# Nanobody substitutions against an ASCH domain-containing protein

The target is an ASCH domain-containing protein from Cytophagales.

Target sequence: MATNKNRVKKYIAESINLEDIYYESILSKTKTTTIRIGYVIFNDITTNLTFNSKPTIKAIIKKLDYSKTFRALDKNDAVNDGYESVDKLKNDLKKYYPDIEDDSPLTIITFLPL

Starting nanobody, numbered sequentially rather than by an antibody scheme: QVQLQESGGGLVQAGGSLRLSCKASGITISSYYMTWYRQAPGKERELVALISRGGGTTTVDSVKGRFTISRDNVQNTVYLEMNNLKPEDTAVYYCNALTIYSGEEYWGQGTQVTVSS

The two are predicted to dock like this:
């Protein structure tokens, strides 16, 4: 039987939670995307970027890209996500998603702070 | 081809009102998130107000209570009602249409709003 580790989750998000370390890069627009495993959808394009210890940033969602798997991430994806290389982006994604696989589908969320 | 055509800008005294219109052709605005942006000289373009496909609206704090976005899907037109205008509202105002799932984004050419003191 197929294992649950490959089950794709569809998730309706009401906010985007981010590590505090990304706060300044988001404000400076060096980081314009965030990447989630599976298929994330939103009911409204206005959302909150939330942090553990930083103020909430109101934002709009500019794009939801469902076309990429983990294997398919490229340099442009990494740069938009605030990383200098695909390898650094992928290493951090493995930290957040230890069970991520090359064929895991991703949602690339493009946002614009208000 | 898609066109967004803004109108209704002009010169107005502080405390006055204007209503901007954005007539769309080549798209059906009911399928789009519609947004007004503005850009003052020497500043970055900033979002002012947005209306979702379902009619929910968001306005930025600097214009909250003074500006209202609305749309008429039958006339394929988006409006920005601007009240209690201040000199700092002086800018070119741009209409924007967005679909987030296909990544389509369209811009109008802008209409000048000038608020004299």
């Amino acid at each position: 039987m197929a294992t649950n580790k490959n089950r794709v989750k569809k998730y309706i998000a009401e906010s985007i939670n981010l590590e505090d370390i990304y706060y300044e890069s988001i404000l400076s627009k060096t980081k314009t995307t965030t990447i989630r495993i599976g298929y994330v959808i939103f009911n409204d394009i206005t959302t909150n970027l939330t942090f553990n210890s930083k103020p909430t940033i109101k934002a709009i969602i500019k794009k939801l890209d469902y076309s990429k798997t983990f294997r398919a991430l490229d340099k442009n994806d990494a740069v938009n996500d605030g990383y200098e290389s695909v390898d650094k982006l992928k290493n951090d994604l493995k930290k957040y998603y230890p069970d991520i696989e090359d064929d895991s589908p991703l949602t690339i969320i493009t946002f614009l702070p208000l | 081809q898609v066109q967004l055509q803004e109108s209704g800008g002009g010169l107005v005294q502080a405390g006055g009102s204007l209503r901007l219109s954005c007539k769309a052709s080549g798209i059906t605005i009911s399928s789009y998130y519609m947004t007004w942006y503005r850009q003052a000289p020497g500043k970055e373009r900033e979002l002012v107000a947005l209306i979702s496909r379902g009619g929910g609206t968001t306005t930025v704090d600097s214009v909250k209570g003074r500006f209202t976005i609305s749309r008429d899907n039958v006339q394929n037109t988006v409006y920005l009602e601007m009240n209690n205008l201040k000199p700092e509202d002086t800018a070119v105002y741009y209409c924007n249409a967005l679909t987030i799932y296909s990544g389509e984004e369209y811009w109008g050419q802008g209409t000048q709003v000038t608020v004299s003191s």

Every structure and binding effect described here is predicted by computation, not measured.

## Trial 1: threonine in place of Ile100

What does a smaller, polar side chain do at this CDR3 position?

Result: The predicted effect is negative. The binder's Ile100 nestles among target Ile45, Ile61, Lys62 and Leu64, and its backbone hydrogen-bonds to that of Leu64. The variant cannot be placed reliably, but threonine probably suits this largely nonpolar patch less well.

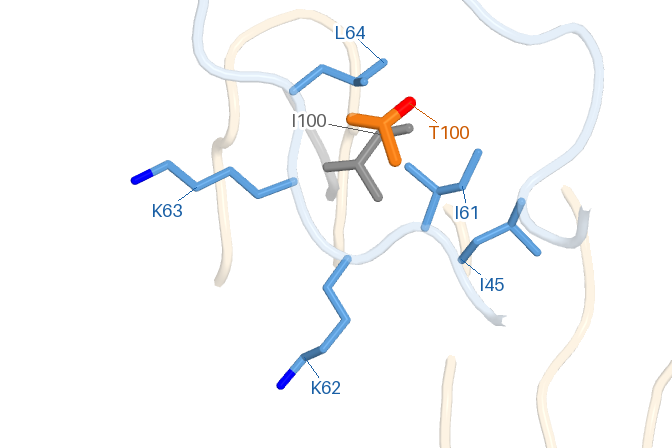
Threonine (orange) in place of Ile100 (gray), with target Ile45, Ile61, Lys62, Lys63 and Leu64 (blue). These views use one predicted model apiece and draw its polar contacts as dashes; only those that persist from model to model count as bonds in the text.

## Trial 2: glutamine in place of Tyr33

How does a flexible amide compare with an aromatic ring in CDR1?

Result: This variant is expected to be a weaker binder than the starting design. Tyr33 rests against target Ile45. Glutamine's contacts are uncertain, though it may cover that hydrophobic residue less effectively.

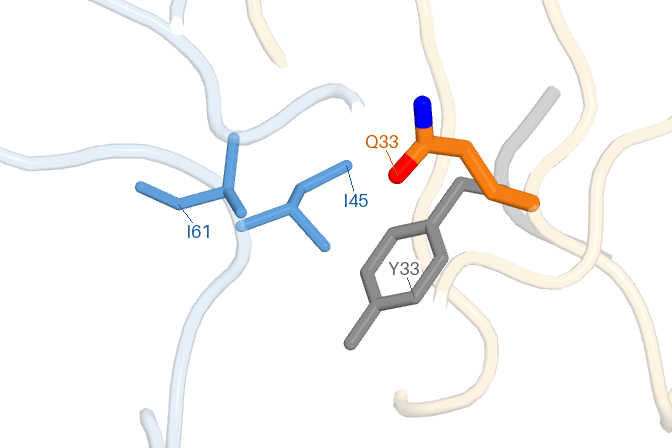
Glutamine in place of Tyr33, with target Ile45 and Ile61.

## Trial 3: isoleucine in place of Tyr33

What happens with a branched hydrocarbon at the same position?

Result: Again the predicted effect is negative. No dependable model shows what replaces tyrosine's contact with target Ile45. Hydrophobicity alone seems insufficient, and a flat ring may matter.

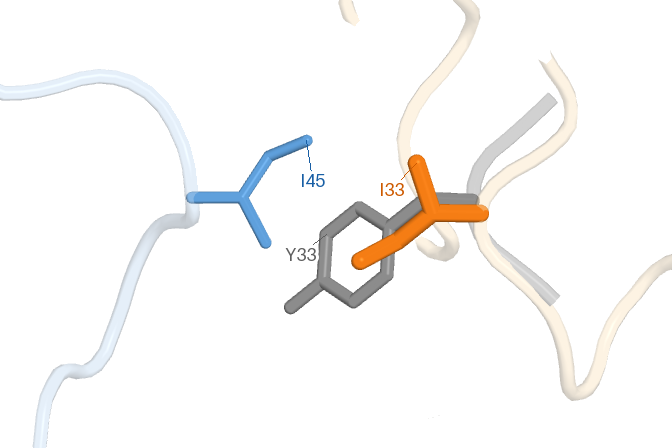
Isoleucine in place of Tyr33, with target Ile45.

## Trial 4: histidine in place of Thr58, aspartate in place of Ile100

What comes of pairing a ring in CDR2 with an acid in CDR3?

Result: Weaker binding is expected, so the starting design stays. Originally Thr58 touches target Thr46 and Ile100 occupies the nonpolar patch; the new arrangement is unclear. Burying aspartate's charge could be costly, but neither substitution is tried alone.

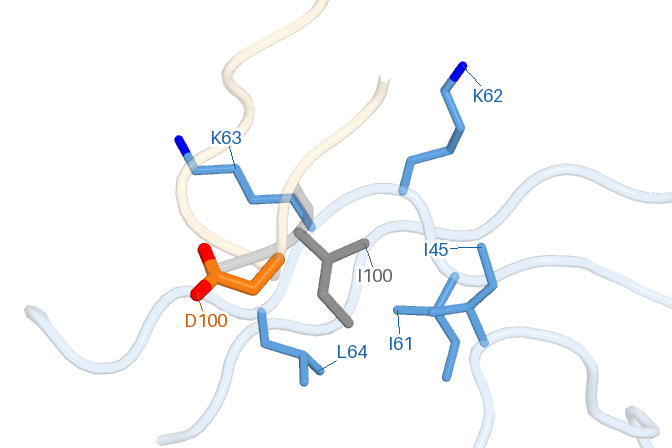
Aspartate in place of Ile100, overlaid on the earlier design's pose, with target Ile45 and Ile61 through Leu64.

## Trial 5: histidine in place of Tyr33, arginine in place of Ser52

How does the design fare with a smaller ring in CDR1 and a long, positive side chain in CDR2?

Result: The predicted effect is strongly positive, and both substitutions are carried forward. His33 keeps the contact with target Ile45. Ser52 has no lasting partner, whereas Arg52 lies along target Asp44 and Ile45, forming a salt bridge with Asp44 and a hydrogen bond to Thr46. The binder's Thr58 loses touch with Thr46. Arginine's grip on this target loop plausibly explains the gain, although the pair's contributions are not separated.

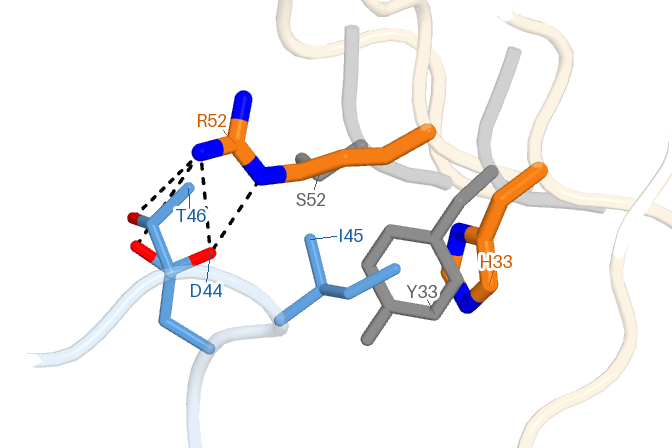
Arginine in place of Ser52 and histidine in place of Tyr33, with target Asp44, Ile45 and Thr46.

## Trial 6: tyrosine in place of Leu50

What does a larger, hydroxyl-bearing side chain do here in CDR2?

Result: The variant is expected to be a weaker binder than the best design so far. Leu50 touches target Ile45 and Ile60. Tyrosine leaves Ile60, lies against Asp44, Ile45 and Thr46, and hydrogen-bonds to Asp44 and Thr46. Meanwhile the binder's Arg52 loses its hold on Ile45 and Thr46, and its Tyr37 parts from target Leu112. Tyrosine appears to compete with arginine for the same loop.

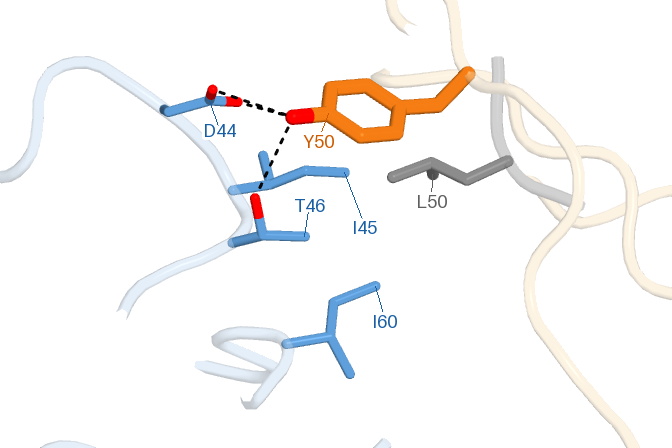
Tyrosine in place of Leu50, with target Asp44, Ile45, Thr46 and Ile60.

## Trial 7: glycine in place of Arg52, valine in place of Leu98

What follows from removing a CDR2 side chain and shortening one in CDR3?

Result: A large negative effect is predicted. Glycine cannot reproduce arginine's salt bridge with target Asp44, and valine may fall short of target Lys62, which Leu98 touches. The variant's placement is uncertain, and either substitution could be responsible.

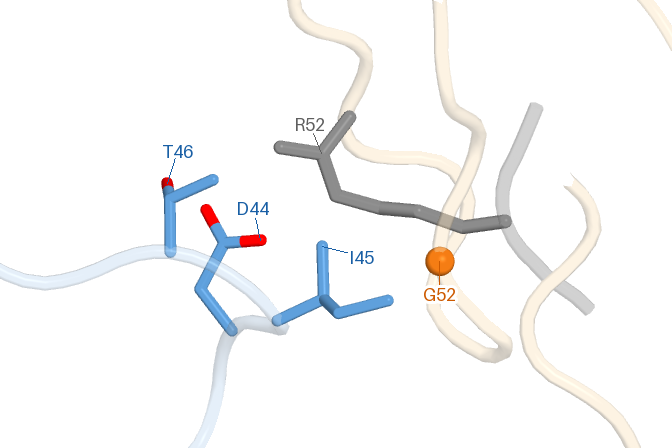
Glycine in place of Arg52, with target Asp44, Ile45 and Thr46.

## Trial 8: glutamate in place of Leu98, phenylalanine in place of Tyr101

How does CDR3 respond to gaining an acid and shedding a hydroxyl?

Result: This design is expected to be a much weaker binder. Beforehand, Leu98 meets target Lys62, and Tyr101 leans on target Leu64 and Tyr66; afterward there is no trustworthy pose. Despite the nearby lysine, glutamate may be costly to shield from water, but the missing hydroxyl could also matter.

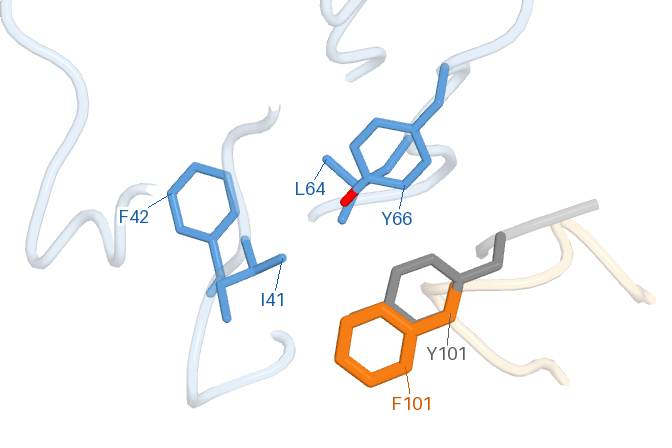
Phenylalanine in place of Tyr101, with target Ile41, Phe42, Leu64 and Tyr66.

## Trial 9: arginine in place of Ile100

What does a long chain with a charged tip do in the nonpolar patch?

Result: Its predicted effect is negative. Arginine retains the contacts with target Ile45, Ile61 and Leu64, including the backbone hydrogen bond, but loses Lys62. It adds hydrogen bonds to the backbone of target Phe42 and Asp44, which may not repay the cost of partly burying a charge.

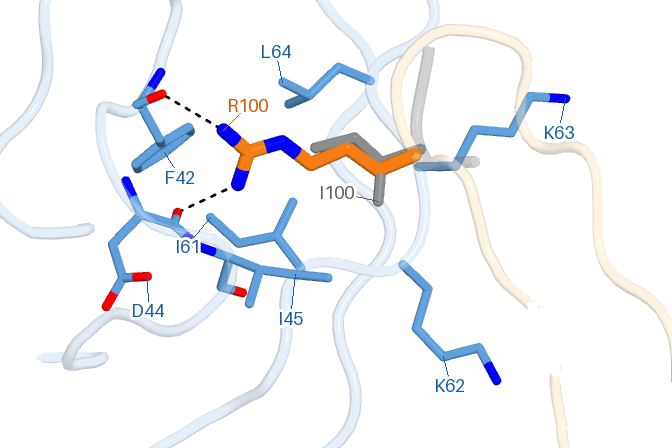
Arginine in place of Ile100, with target Phe42, Asp44, Ile45 and Ile61 through Leu64.

## Trial 10: tyrosine in place of Leu50, valine in place of Ile100

What if tyrosine at position 50 is combined with a shorter hydrocarbon at 100?

Result: Much weaker binding is predicted. Leu50 and Ile100 both border target Ile45, and their replacements' contacts cannot be established. Tyrosine alone costs less in trial 6, suggesting that valine adds a penalty, perhaps by underfilling the patch.

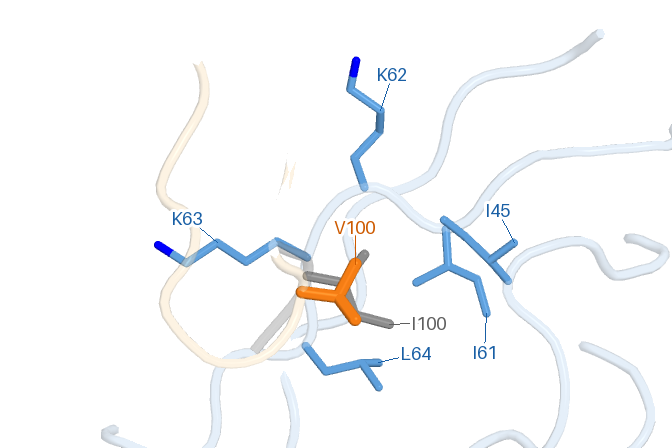
Valine in place of Ile100, overlaid on the earlier design's pose, with target Ile45 and Ile61 through Leu64.

## Trial 11: tyrosine in place of Leu98

What does a larger, hydroxyl-bearing side chain do here in CDR3?

Result: The variant is expected to be a stronger binder and becomes the best design so far. Like leucine, tyrosine lies against target Lys62, but it also hydrogen-bonds to the backbone of Ile61, a likely source of the gain. Elsewhere, binder Thr58 regains target Thr46, while binder Leu47 leaves target Ile60.

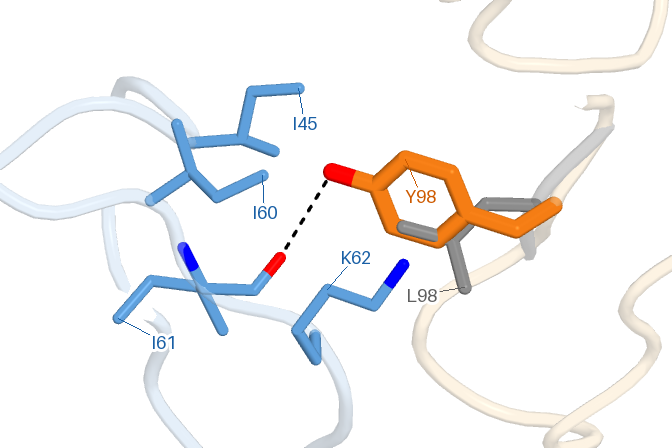
Tyrosine in place of Leu98, with target Ile45, Ile60, Ile61 and Lys62.

## Trial 12: leucine in place of Ile100

Does branching matter when size and hydrophobicity stay alike?

Result: The predicted effect is about neutral, and Ile100 stays. Leucine keeps the contacts with target Ile45, Ile61 and Lys62 and the backbone hydrogen bond to Leu64, though it no longer nestles against that residue. Size and nonpolar character seem more important than exact shape.

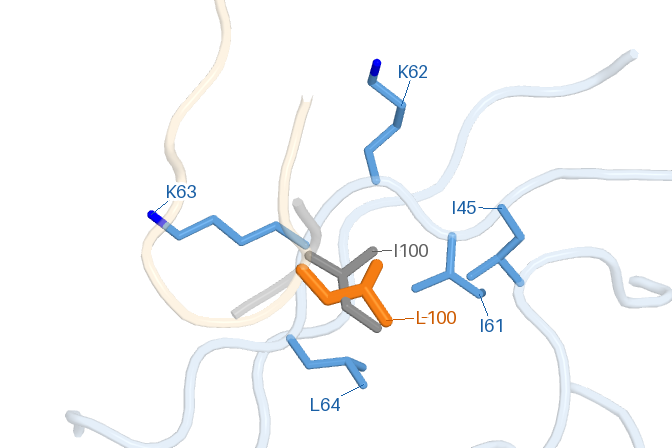
Leucine in place of Ile100, with target Ile45 and Ile61 through Leu64.

## Trial 13: aspartate in place of Thr99

What does a negative charge do at this CDR3 position?

Result: The predicted effect is positive, and Asp99 is carried forward. Both residues only graze target Lys62, although the binder's Ile100 now also reaches target Lys63. Attraction to these lysines or a shift in CDR3 may contribute; aspartate's direct contacts do not explain the gain.

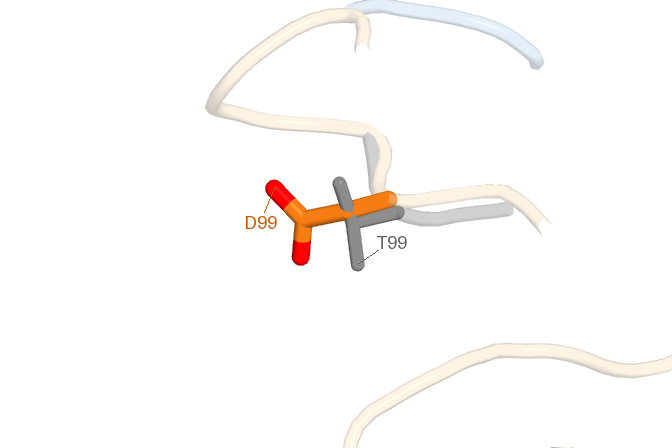
Aspartate in place of Thr99, with no target residue near enough to draw.

## Trial 14: arginine in place of Gly103

What happens when a CDR3 glycine gives way to a long, positive side chain?

Result: A much weaker binder is expected. Gly103 only brushes target Lys63. Arginine forms a salt bridge with target Asp65 but brings its charge close to Lys63. Repulsion, or the loss of glycine's backbone freedom, may outweigh both that bridge and binder Leu47's added contacts with target Ile60 and Leu112.

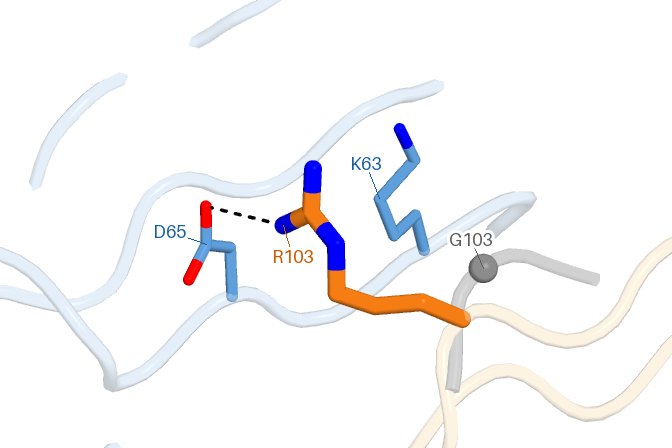
Arginine in place of Gly103, with target Lys63 and Asp65.

## Trial 15: tyrosine in place of Arg52

How does a neutral ring compare with arginine in CDR2?

Result: The predicted effect is strongly negative. Arg52 pairs with target Asp44, touches Ile45 and hydrogen-bonds to Thr46. The variant has no reliable pose, but tyrosine cannot supply the salt bridge, which suggests that arginine's charge and reach matter.

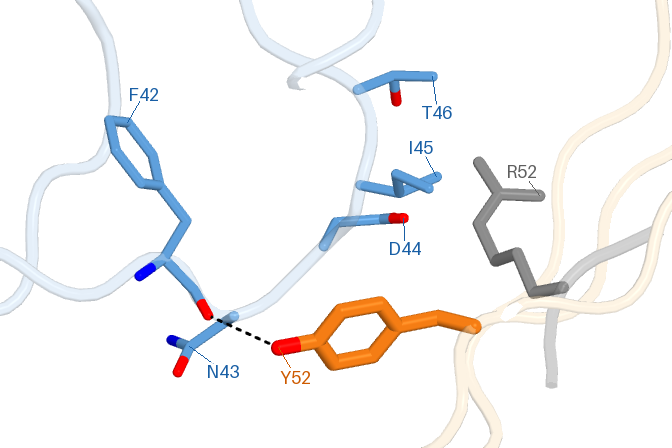
Tyrosine in place of Arg52, with target Phe42 through Thr46.

## Trial 16: leucine in place of Tyr98

With Asp99 present, what does restoring the original leucine do?

Result: Binding is expected to weaken. Leucine still touches target Lys62, but the hydrogen bond to target Ile61 disappears, as does binder Ile100's contact with target Lys63. This supports a role for tyrosine's hydroxyl.

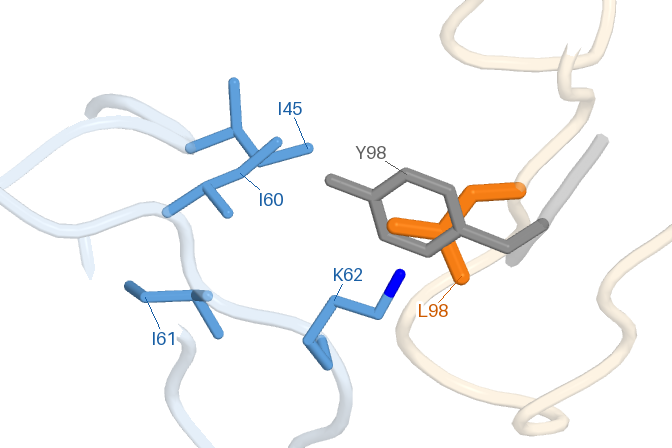
Leucine in place of Tyr98, with target Ile45, Ile60, Ile61 and Lys62.

## Trial 17: tyrosine in place of Ile100

How does an aromatic ring fare in the nonpolar patch?

Result: This variant is expected to be a far weaker binder. Ile100 fits against target Ile45 and the strand from Ile61 to Leu64. Tyrosine may be too bulky for that space, though its position cannot be modelled with confidence.

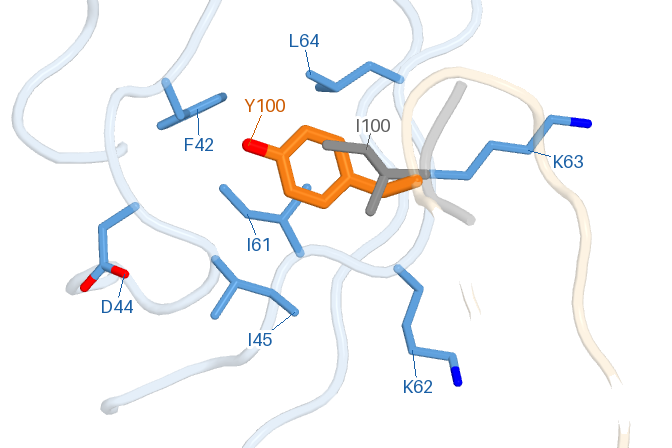
Tyrosine in place of Ile100, with target Phe42, Asp44, Ile45 and Ile61 through Leu64.

## What this target wants from a binder

The best design overall comes from trial 13: QVQLQESGGGLVQAGGSLRLSCKASGITISSYHMTWYRQAPGKERELVALIRRGGGTTTVDSVKGRFTISRDNVQNTVYLEMNNLKPEDTAVYYCNAYDIYSGEEYWGQGTQVTVSS

It carries His33, Arg52, Tyr98 and Asp99 and is expected to be a much stronger binder than the starting design. Confidence in its modelled interface is moderate.

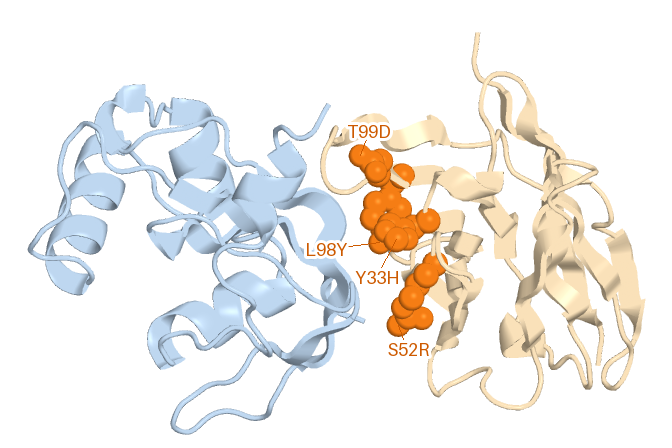
The final complex, with the target pale blue, the binder pale orange and the substituted side chains as orange spheres.

Along the target strand from Ile60 to Leu64, the predictions favor isoleucine or leucine at binder position 100, tyrosine at 98 to reach the backbone, and aspartate at 99 near the lysines. At the target loop around Asp44 and Ile45, they favor arginine at 52, leucine at 50 and probably a ring at 33.

The binder's Thr58 and Tyr101 and framework Tyr37 and Leu47 extend the interface, while its Glu44 and Glu105 form salt bridges with target Lys29 and Lys62, respectively. None of these binder residues is varied alone.

The predictions disfavor small, charged or bulky residues at 100, tyrosine at 50 or 52, and arginine at 103 beside target Lys63. They suggest weighing each new hydrogen bond or salt bridge against the contacts it displaces and the charges around it.